# Tuning a minibinder against a STAS/SEC14 domain protein

The target is a STAS/SEC14 domain-containing protein from Cytophagales.

Target sequence: MILIHKNGFCKAQYDPSTKTVRTQYIGIANVESITDLLRKVLEFSAKQPIRHMIANLTLMQGTFTGALDFFEKEFYPTMIKNGLETYAMAVSSDVFTHFAATQLKKKVGGKLEWQAFPSVEKAEQWTSSLVKL

Starting minibinder: SLEAKRKRAEELARQVEEVRGYLKELRAKTPPGSPNAEEKFRLLSQLEAKLDEMKRRLDDYLGGRRSIADYSDAEFTELLNQMAAIFKRFLALQ

Backbone model:
Amino acid sequence: MILIHKNGFCKAQYDPSTKTVRTQYIGIANVESITDLLRKVLEFSAKQPIRHMIANLTLMQGTFTGALDFFEKEFYPTMIKNGLETYAMAVSSDVFTHFAATQLKKKVGGKLEWQAFPSVEKAEQWTSSLVKL
Amino acid sequence: SLEAKRKRAEELARQVEEVRGYLKELRAKTPPGSPNAEEKFRLLSQLEAKLDEMKRRLDDYLGGRRSIADYSDAEFTELLNQMAAIFKRFLALQ
Repeated sequence: MILIHKNGFCKAQYDPSTKTVRTQYIGIANVESITDLLRKVLEFSAKQPIRHMIANLTLMQGTFTGALDFFEKEFYPTMIKNGLETYAMAVSSDVFTHFAATQLKKKVGGKLEWQAFPSVEKAEQWTSSLVKL
Repeated sequence: SLEAKRKRAEELARQVEEVRGYLKELRAKTPPGSPNAEEKFRLLSQLEAKLDEMKRRLDDYLGGRRSIADYSDAEFTELLNQMAAIFKRFLALQ
């Protein structure tokens, strides 16, 4: 695993063997920290193939709705252009996070294979089933 | 900084109102008499009460009744944990 970026709230790591980025978020959601992290992932995607993402929000509280425009208009379009095929989001039962995930899925609208899961284990299993060739 | 703390409190207050709207949608999608409707309504009402408490605390900071210097996201961790437990029960009925 290669560390892409880390701040006091979240981190992003890359597995070159599966071309998968894993993000982890711990604590009450901070939109500035989330967008800062994901801009580093965008920069990384220009130089290394990223086919799959697994976002672990199971230890996050609160919501990321302040970042929905960033995801829709900046993050996903560039990531898809650069080869992103699947995105799995592991969300806890935190209602703020769950709401944000439902809103994000609506905005993705089928442009990539996007799914939310109640655990990291299920997100990993789904992504592993889609890692091909 | 005090400015950073104020911005954090304002952001969490915005999130409270967005989730309040989401709970209203979930309530509207639960027809009276449908399976588990009574328990779902009870759990949604509990979540709404927790949102009211969060908003009251945030308004105290933003309205100056409490010093913004004392604001910390960590204050809300227990309340968010309680809401997560309630919402987990709601999701199990869906």

Every structure and outcome here comes from a computer prediction, and none has been confirmed by experiment.

## 1. Q15Y and F87Q

In what direction, if any, would the binder changes Q15Y and F87Q move predicted binding?

Result: Sharply downward. In the starting binder, Q15 on helix 1 hydrogen-bonds to the target's T63 backbone and touches its F96, while F87 on helix 3 meets target S93, V95 and H98. The mutant cannot be placed reliably on the target, and either change could be responsible. The starting design remains the reference, the best so far, on which the next mutant is built.

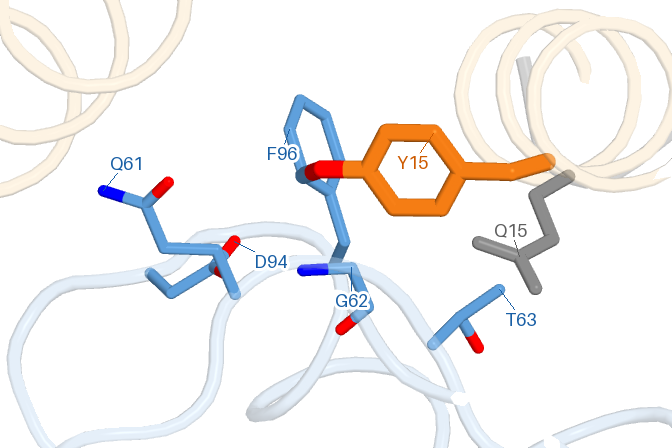
Q15Y, with the old side chain gray, the new one orange, and target Q61, G62, T63, D94 and F96 blue. Throughout, dashed lines are the polar contacts of just the one model drawn; the description keeps to bonds found in a majority of the models.

## 2. D73I

Would D73I be a step backward for predicted binding?

Result: No, more like standing still. Aspartate and isoleucine on helix 3 both rest against target I28, and the more hydrophobic partner brings no evident benefit. The reference keeps D73.

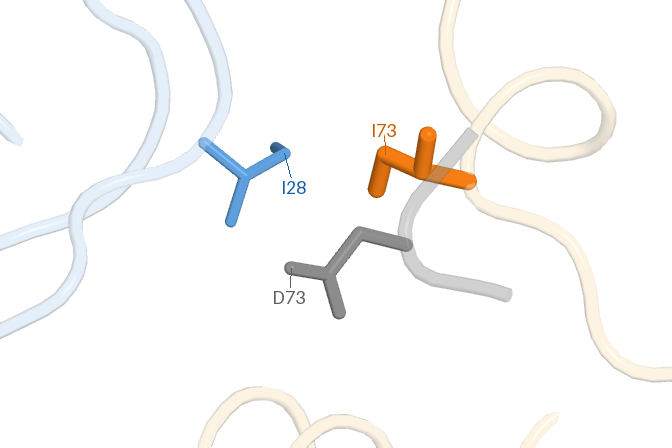
D73I beside target I28.

## 3. D73E and L80F

Is the mutant with D73E and L80F predicted to bind more tightly than the reference?

Result: Yes, modelled binding is tighter. Binder residue 73 still touches target I28. Further along helix 3, F80 keeps leucine's contacts with target I28, Q61 and F96 and also reaches G62. The ring may fill space beside that glycine, though this mutant cannot separate the two changes. Both enter the new reference.

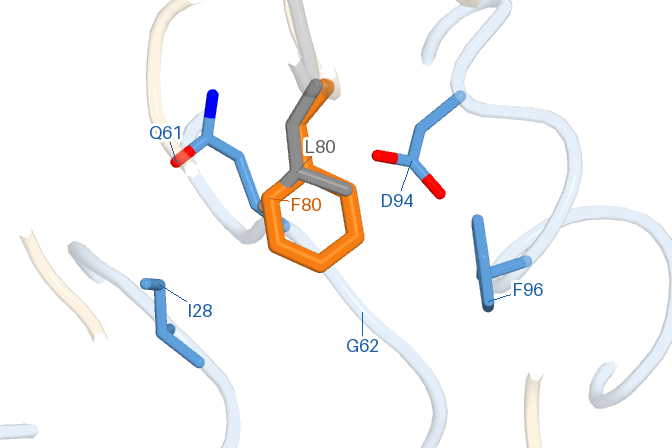
L80F among target I28, Q61, G62, D94 and F96.

## 4. Y22W

What is the net effect of Y22W on predicted binding?

Result: A net loss. Y22 on binder helix 1 lies against target V95 and F99. Tryptophan keeps both and adds target H98, so the contacts alone do not explain the decline. Y22 stays.

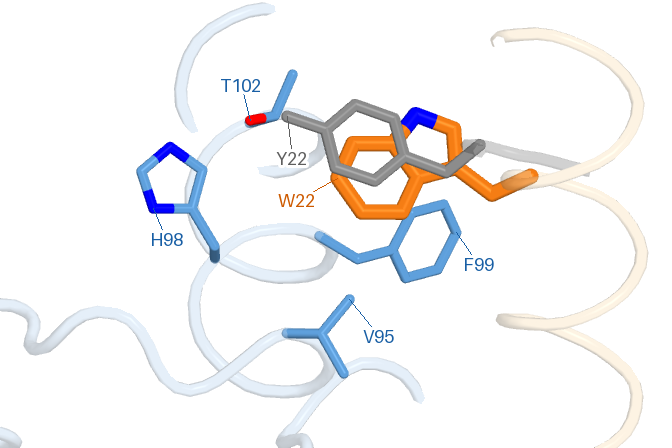
Y22W with target V95, H98, F99 and T102.

## 5. A84S

Is the A84S mutant expected to bind better or worse than the reference?

Result: Neither; about the same. The binder's backbone here on helix 3 already hydrogen-bonds to target S93. Serine adds a side-chain bond to the same residue, perhaps only replacing one it would make with water. The change is not kept.

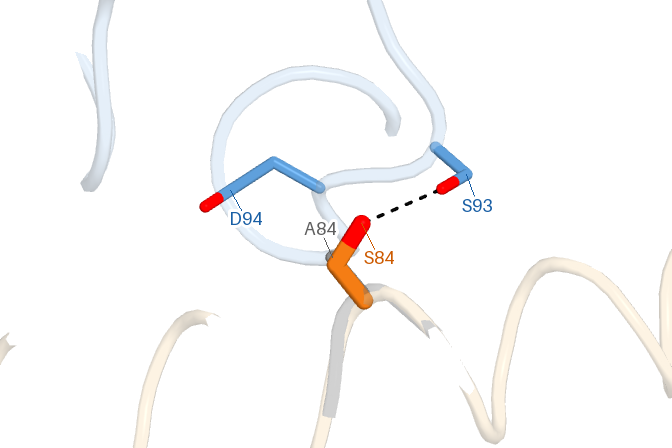
A84S near target S93 and D94.

## 6. F87V

Which way, if at all, would F87V move computed binding?

Result: Far downward. The binder's F87 ring sits against target V95 and H98, and with valine no dependable bound arrangement emerges. Valine is hydrophobic too, but is probably too short to span the gap. F87 stays.

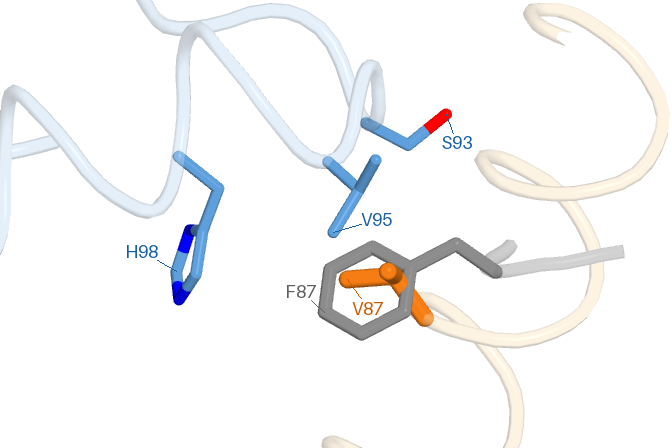
F87V facing target S93, V95 and H98.

## 7. E18W

Would E18W be a step backward for this binder?

Result: Yes, predicted binding worsens. E18 on helix 1 hydrogen-bonds to target T65. Tryptophan gives up that bond and leans on target T65 and F99 instead, which suggests that the polar interaction is worth more than the added packing. E18 is retained.

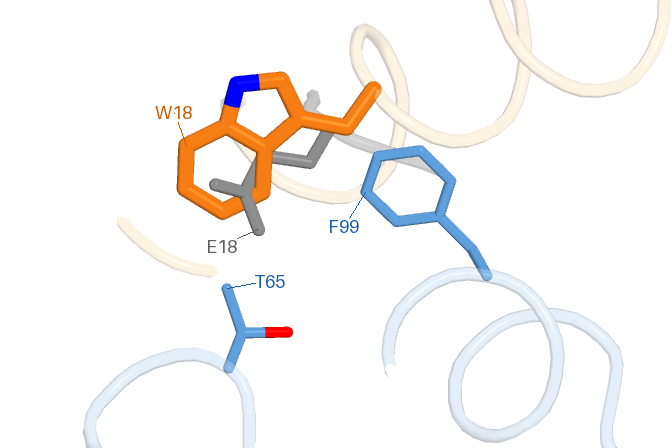
E18W beside target T65 and F99.

## 8. L23F and A74V

Do L23F and A74V together tighten modelled binding?

Result: No, it is predicted to be weaker. Binder L23 only grazes target V95, whereas F23 settles against it. V74 brushes target I28, where alanine has no consistent contact. Elsewhere, binder M83 gains target V95 and binder L91 loses target H98. The added bulk may shift the fit, but neither change can be singled out, and both are dropped.

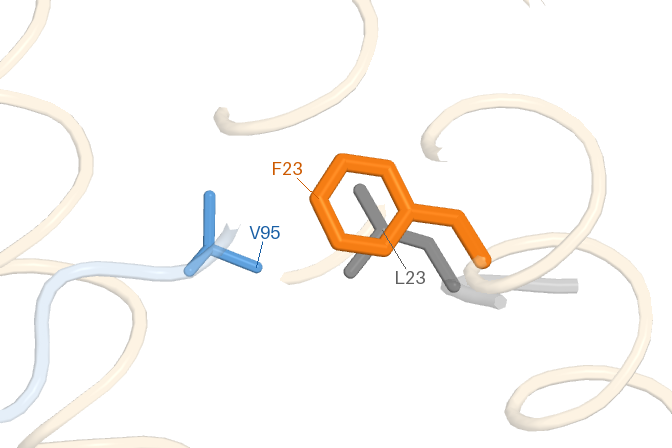
L23F next to target V95.

## 9. V19N

What net effect does V19N have on computed binding?

Result: A large net loss. V19 on binder helix 1 nestles against target V95 and F96, while asparagine retains only F96. A polar amide is probably costly to bury against these hydrophobic side chains, which offer it no hydrogen bonds. V19 stays.

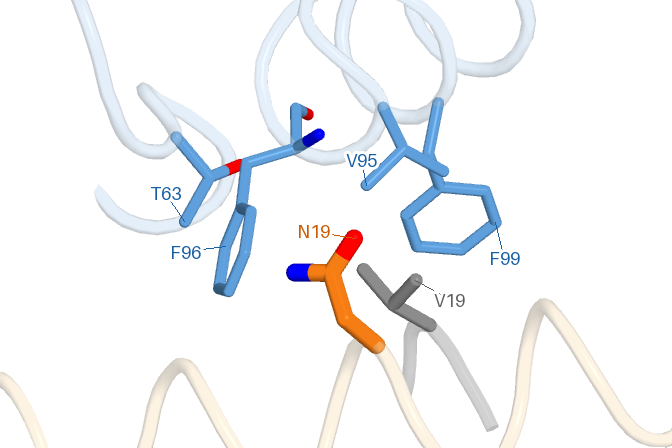
V19N with target T63, V95, F96 and F99.

## 10. F87M

Is the F87M mutant predicted to bind better or worse than the reference?

Result: Worse. Methionine preserves the contacts with target V95 and H98 and adds S93. Binder Y22 also picks up target H98, and binder M83 target V95. Since these additions do not compensate, the flat ring itself may matter, with methionine's length making it a less damaging substitute than valine. The reference keeps F87.

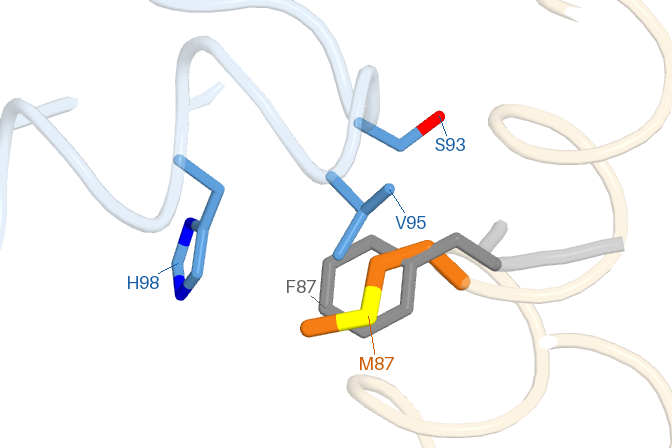
F87M facing target S93, V95 and H98.

## 11. E73L and L91V

In what direction, if any, would E73L with L91V move predicted binding?

Result: Steeply downward. Binder residue 73 still meets target I28, but shortening L91 on helix 3 removes its contact with target H98. The earlier tolerance of isoleucine at 73 makes L91V the likelier cause, although it is not tested alone. Neither change is kept.

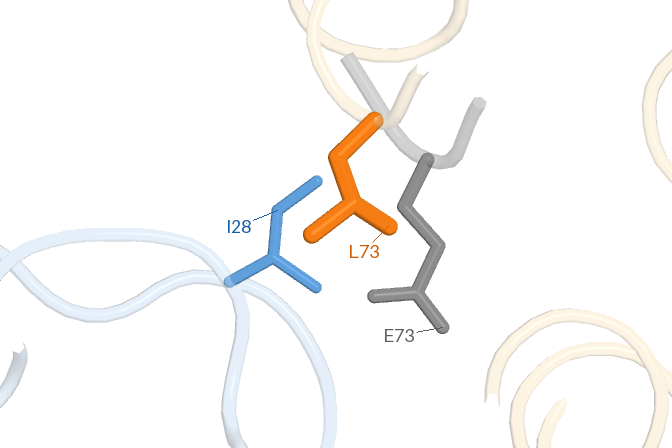
E73L beside target I28.

## 12. E18Q and F80Q

Would E18Q with F80Q set this binder back?

Result: Yes, modelled binding worsens. Binder Q18 touches target F99 but lacks glutamate's hydrogen bond to T65. Binder Q80 only skims target G62 and F96, losing the ring's contacts with I28 and Q61. Either loss could contribute, and the reference stands.

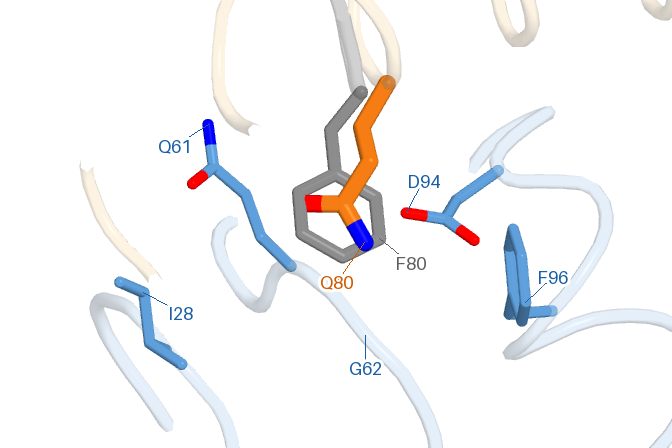
F80Q among target I28, Q61, G62, D94 and F96.

## 13. F80I

Is the F80I mutant expected to bind more tightly than the reference?

Result: No, predicted binding is weaker. Isoleucine reaches target F96 but not I28, Q61 or G62, and neighbouring binder N81 loses its hydrogen bond to Q61. This site seems to reward a broad side chain as well as a hydrophobic one. F80 stays.

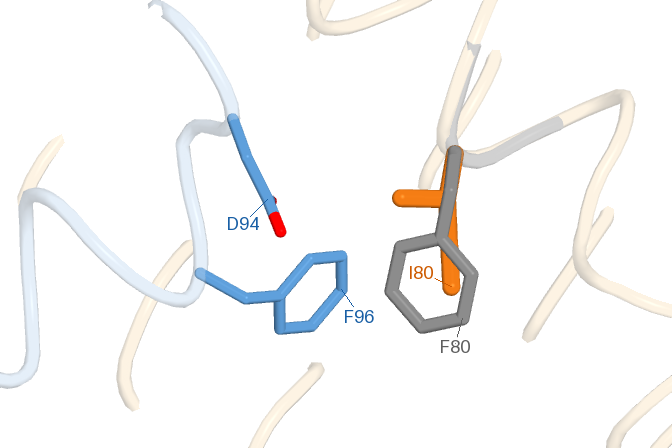
F80I near target D94 and F96, with the old binder laid onto the new pose.

## 14. M83R

What is the net effect of M83R on modelled binding?

Result: A net loss. Arginine on helix 3 keeps methionine's contact with target F96 and forms a salt bridge with target D94, but binder F80 loses touch with F96. Disturbed packing and a partly buried charge may outweigh the new ion pair. M83 is retained.

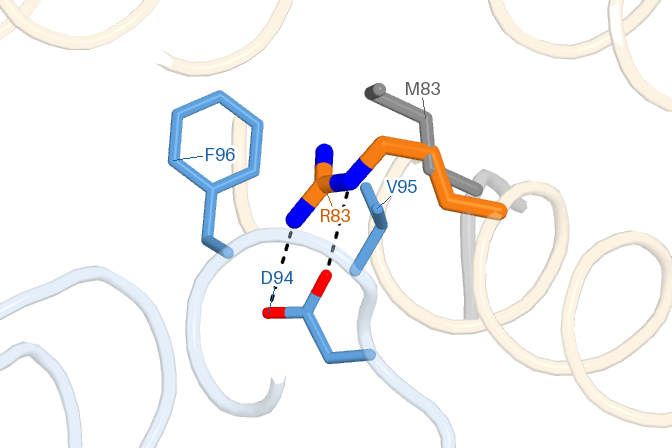
M83R with target D94, V95 and F96.

## 15. Q15M

Is the Q15M mutant predicted to bind better or worse than the reference?

Result: Far better. In the reference, binder Q15 touches target T63 and F96 without the hydrogen bond seen in the starting design. Methionine keeps both contacts and extends to target G62. Binder E18 gains a hydrogen bond to target T63, while binder V16 loosens its contact with F96. A flexible, nonpolar chain probably suits this spot better than an amide with no bond to the target. This mutant becomes the reference.

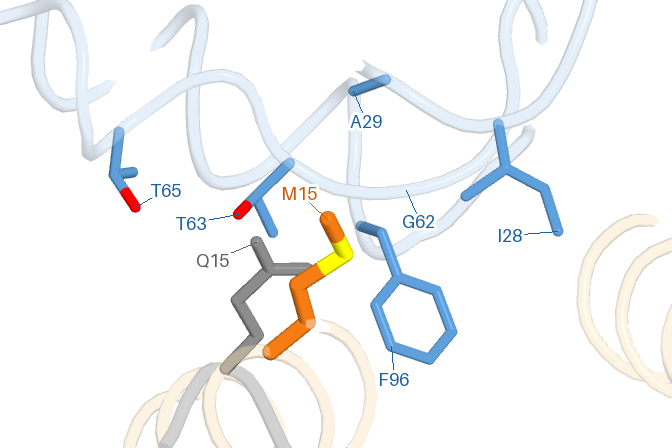
Q15M among target I28, A29, G62, T63, T65 and F96.

## 16. V16I

Which way, if at all, would V16I move predicted binding?

Result: It essentially stays put. Valine and isoleucine on helix 1 both make only glancing contact with target F96. Binder M15 gains a contact with target A29, to no clear advantage. V16 stays.

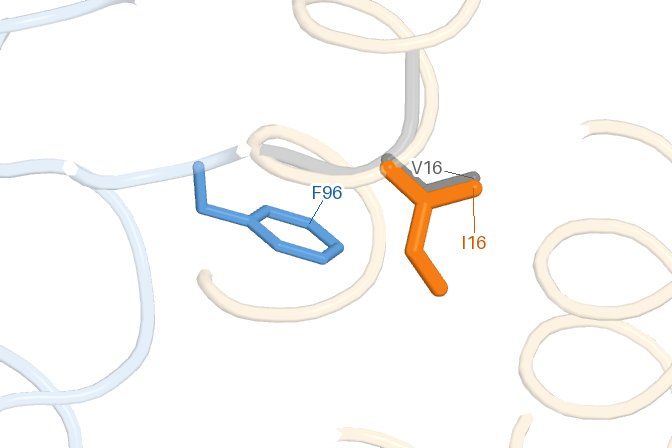
V16I near target F96.

## 17. R14S and V19L

Would R14S with V19L be a step backward?

Result: Yes, predicted binding worsens greatly. In the reference, binder R14 hydrogen-bonds to target T65, and V19 fits against target V95 and F96. The mutant's position on the target is too uncertain to read contacts from. Serine may be too short for the bond, leucine may crowd the site, or both. Neither change is kept.

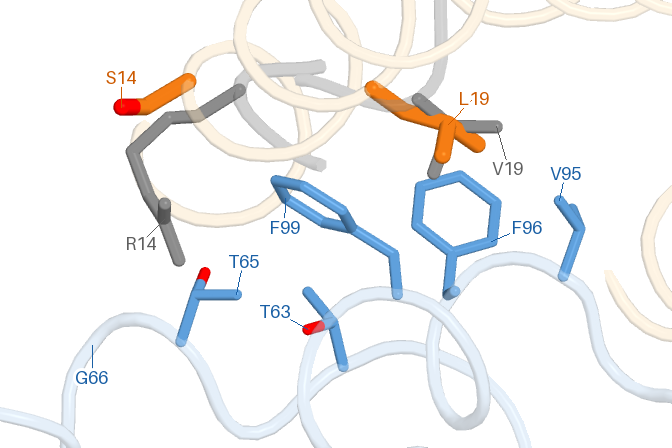
V19L and R14S with target T63, T65, G66, V95, F96 and F99.

## What this target wants from a binder

The best design is the mutant from trial 15, carrying Q15M, D73E and L80F. Its interface is confidently modelled, and it is predicted to bind far better than the start.

Final sequence: SLEAKRKRAEELARMVEEVRGYLKELRAKTPPGSPNAEEKFRLLSQLEAKLDEMKRRLDDYLGGRRSIADYSEAEFTELFNQMAAIFKRFLALQ

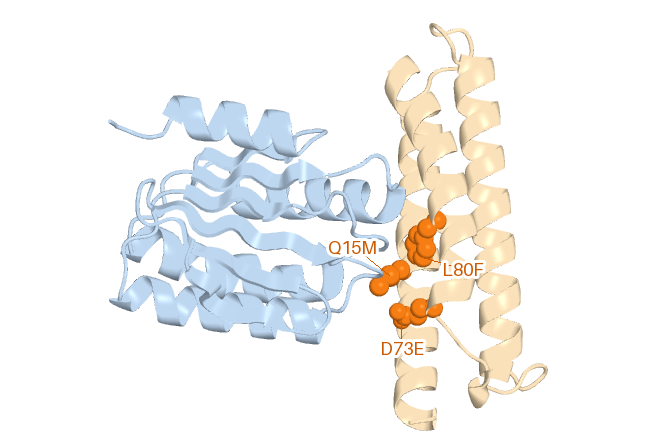
The final complex, with the target pale blue, the binder pale orange, and the Q15M, D73E and L80F side chains as orange spheres.

The predictions favor a hydrophobic cradle around target F96, made of binder M15, V19, L51, M54, F80 and M83. Flexible methionine at 15 gives the clearest gain, compact valine suits 19, and a phenylalanine at 80 spans the surface from target F96 to the loop residues I28, Q61 and G62. Along the target helix bearing V95, H98 and F99, they favor binder Y22, an aromatic ring at 87 and probably the reach of leucine at 91.

Polar contacts complete the modelled interface. Binder R14 and E18 hydrogen-bond to target T65, N81 to target Q61, and R8 to the target backbone at I28 and A29, while binder K7 pairs with target E32. Of these, only E18 is changed alone, and glutamate fares better than tryptophan.

The predictions argue against polar or charged side chains at binder positions 19 and 83, smaller replacements for the rings at 80 and 87, and tryptophan at 18 or 22. The single changes at 16, 73 and 84 make little difference. An extra contact, even a hydrogen bond or salt bridge, does not ensure better predicted binding: the shape and chemistry of the fit appear to matter more.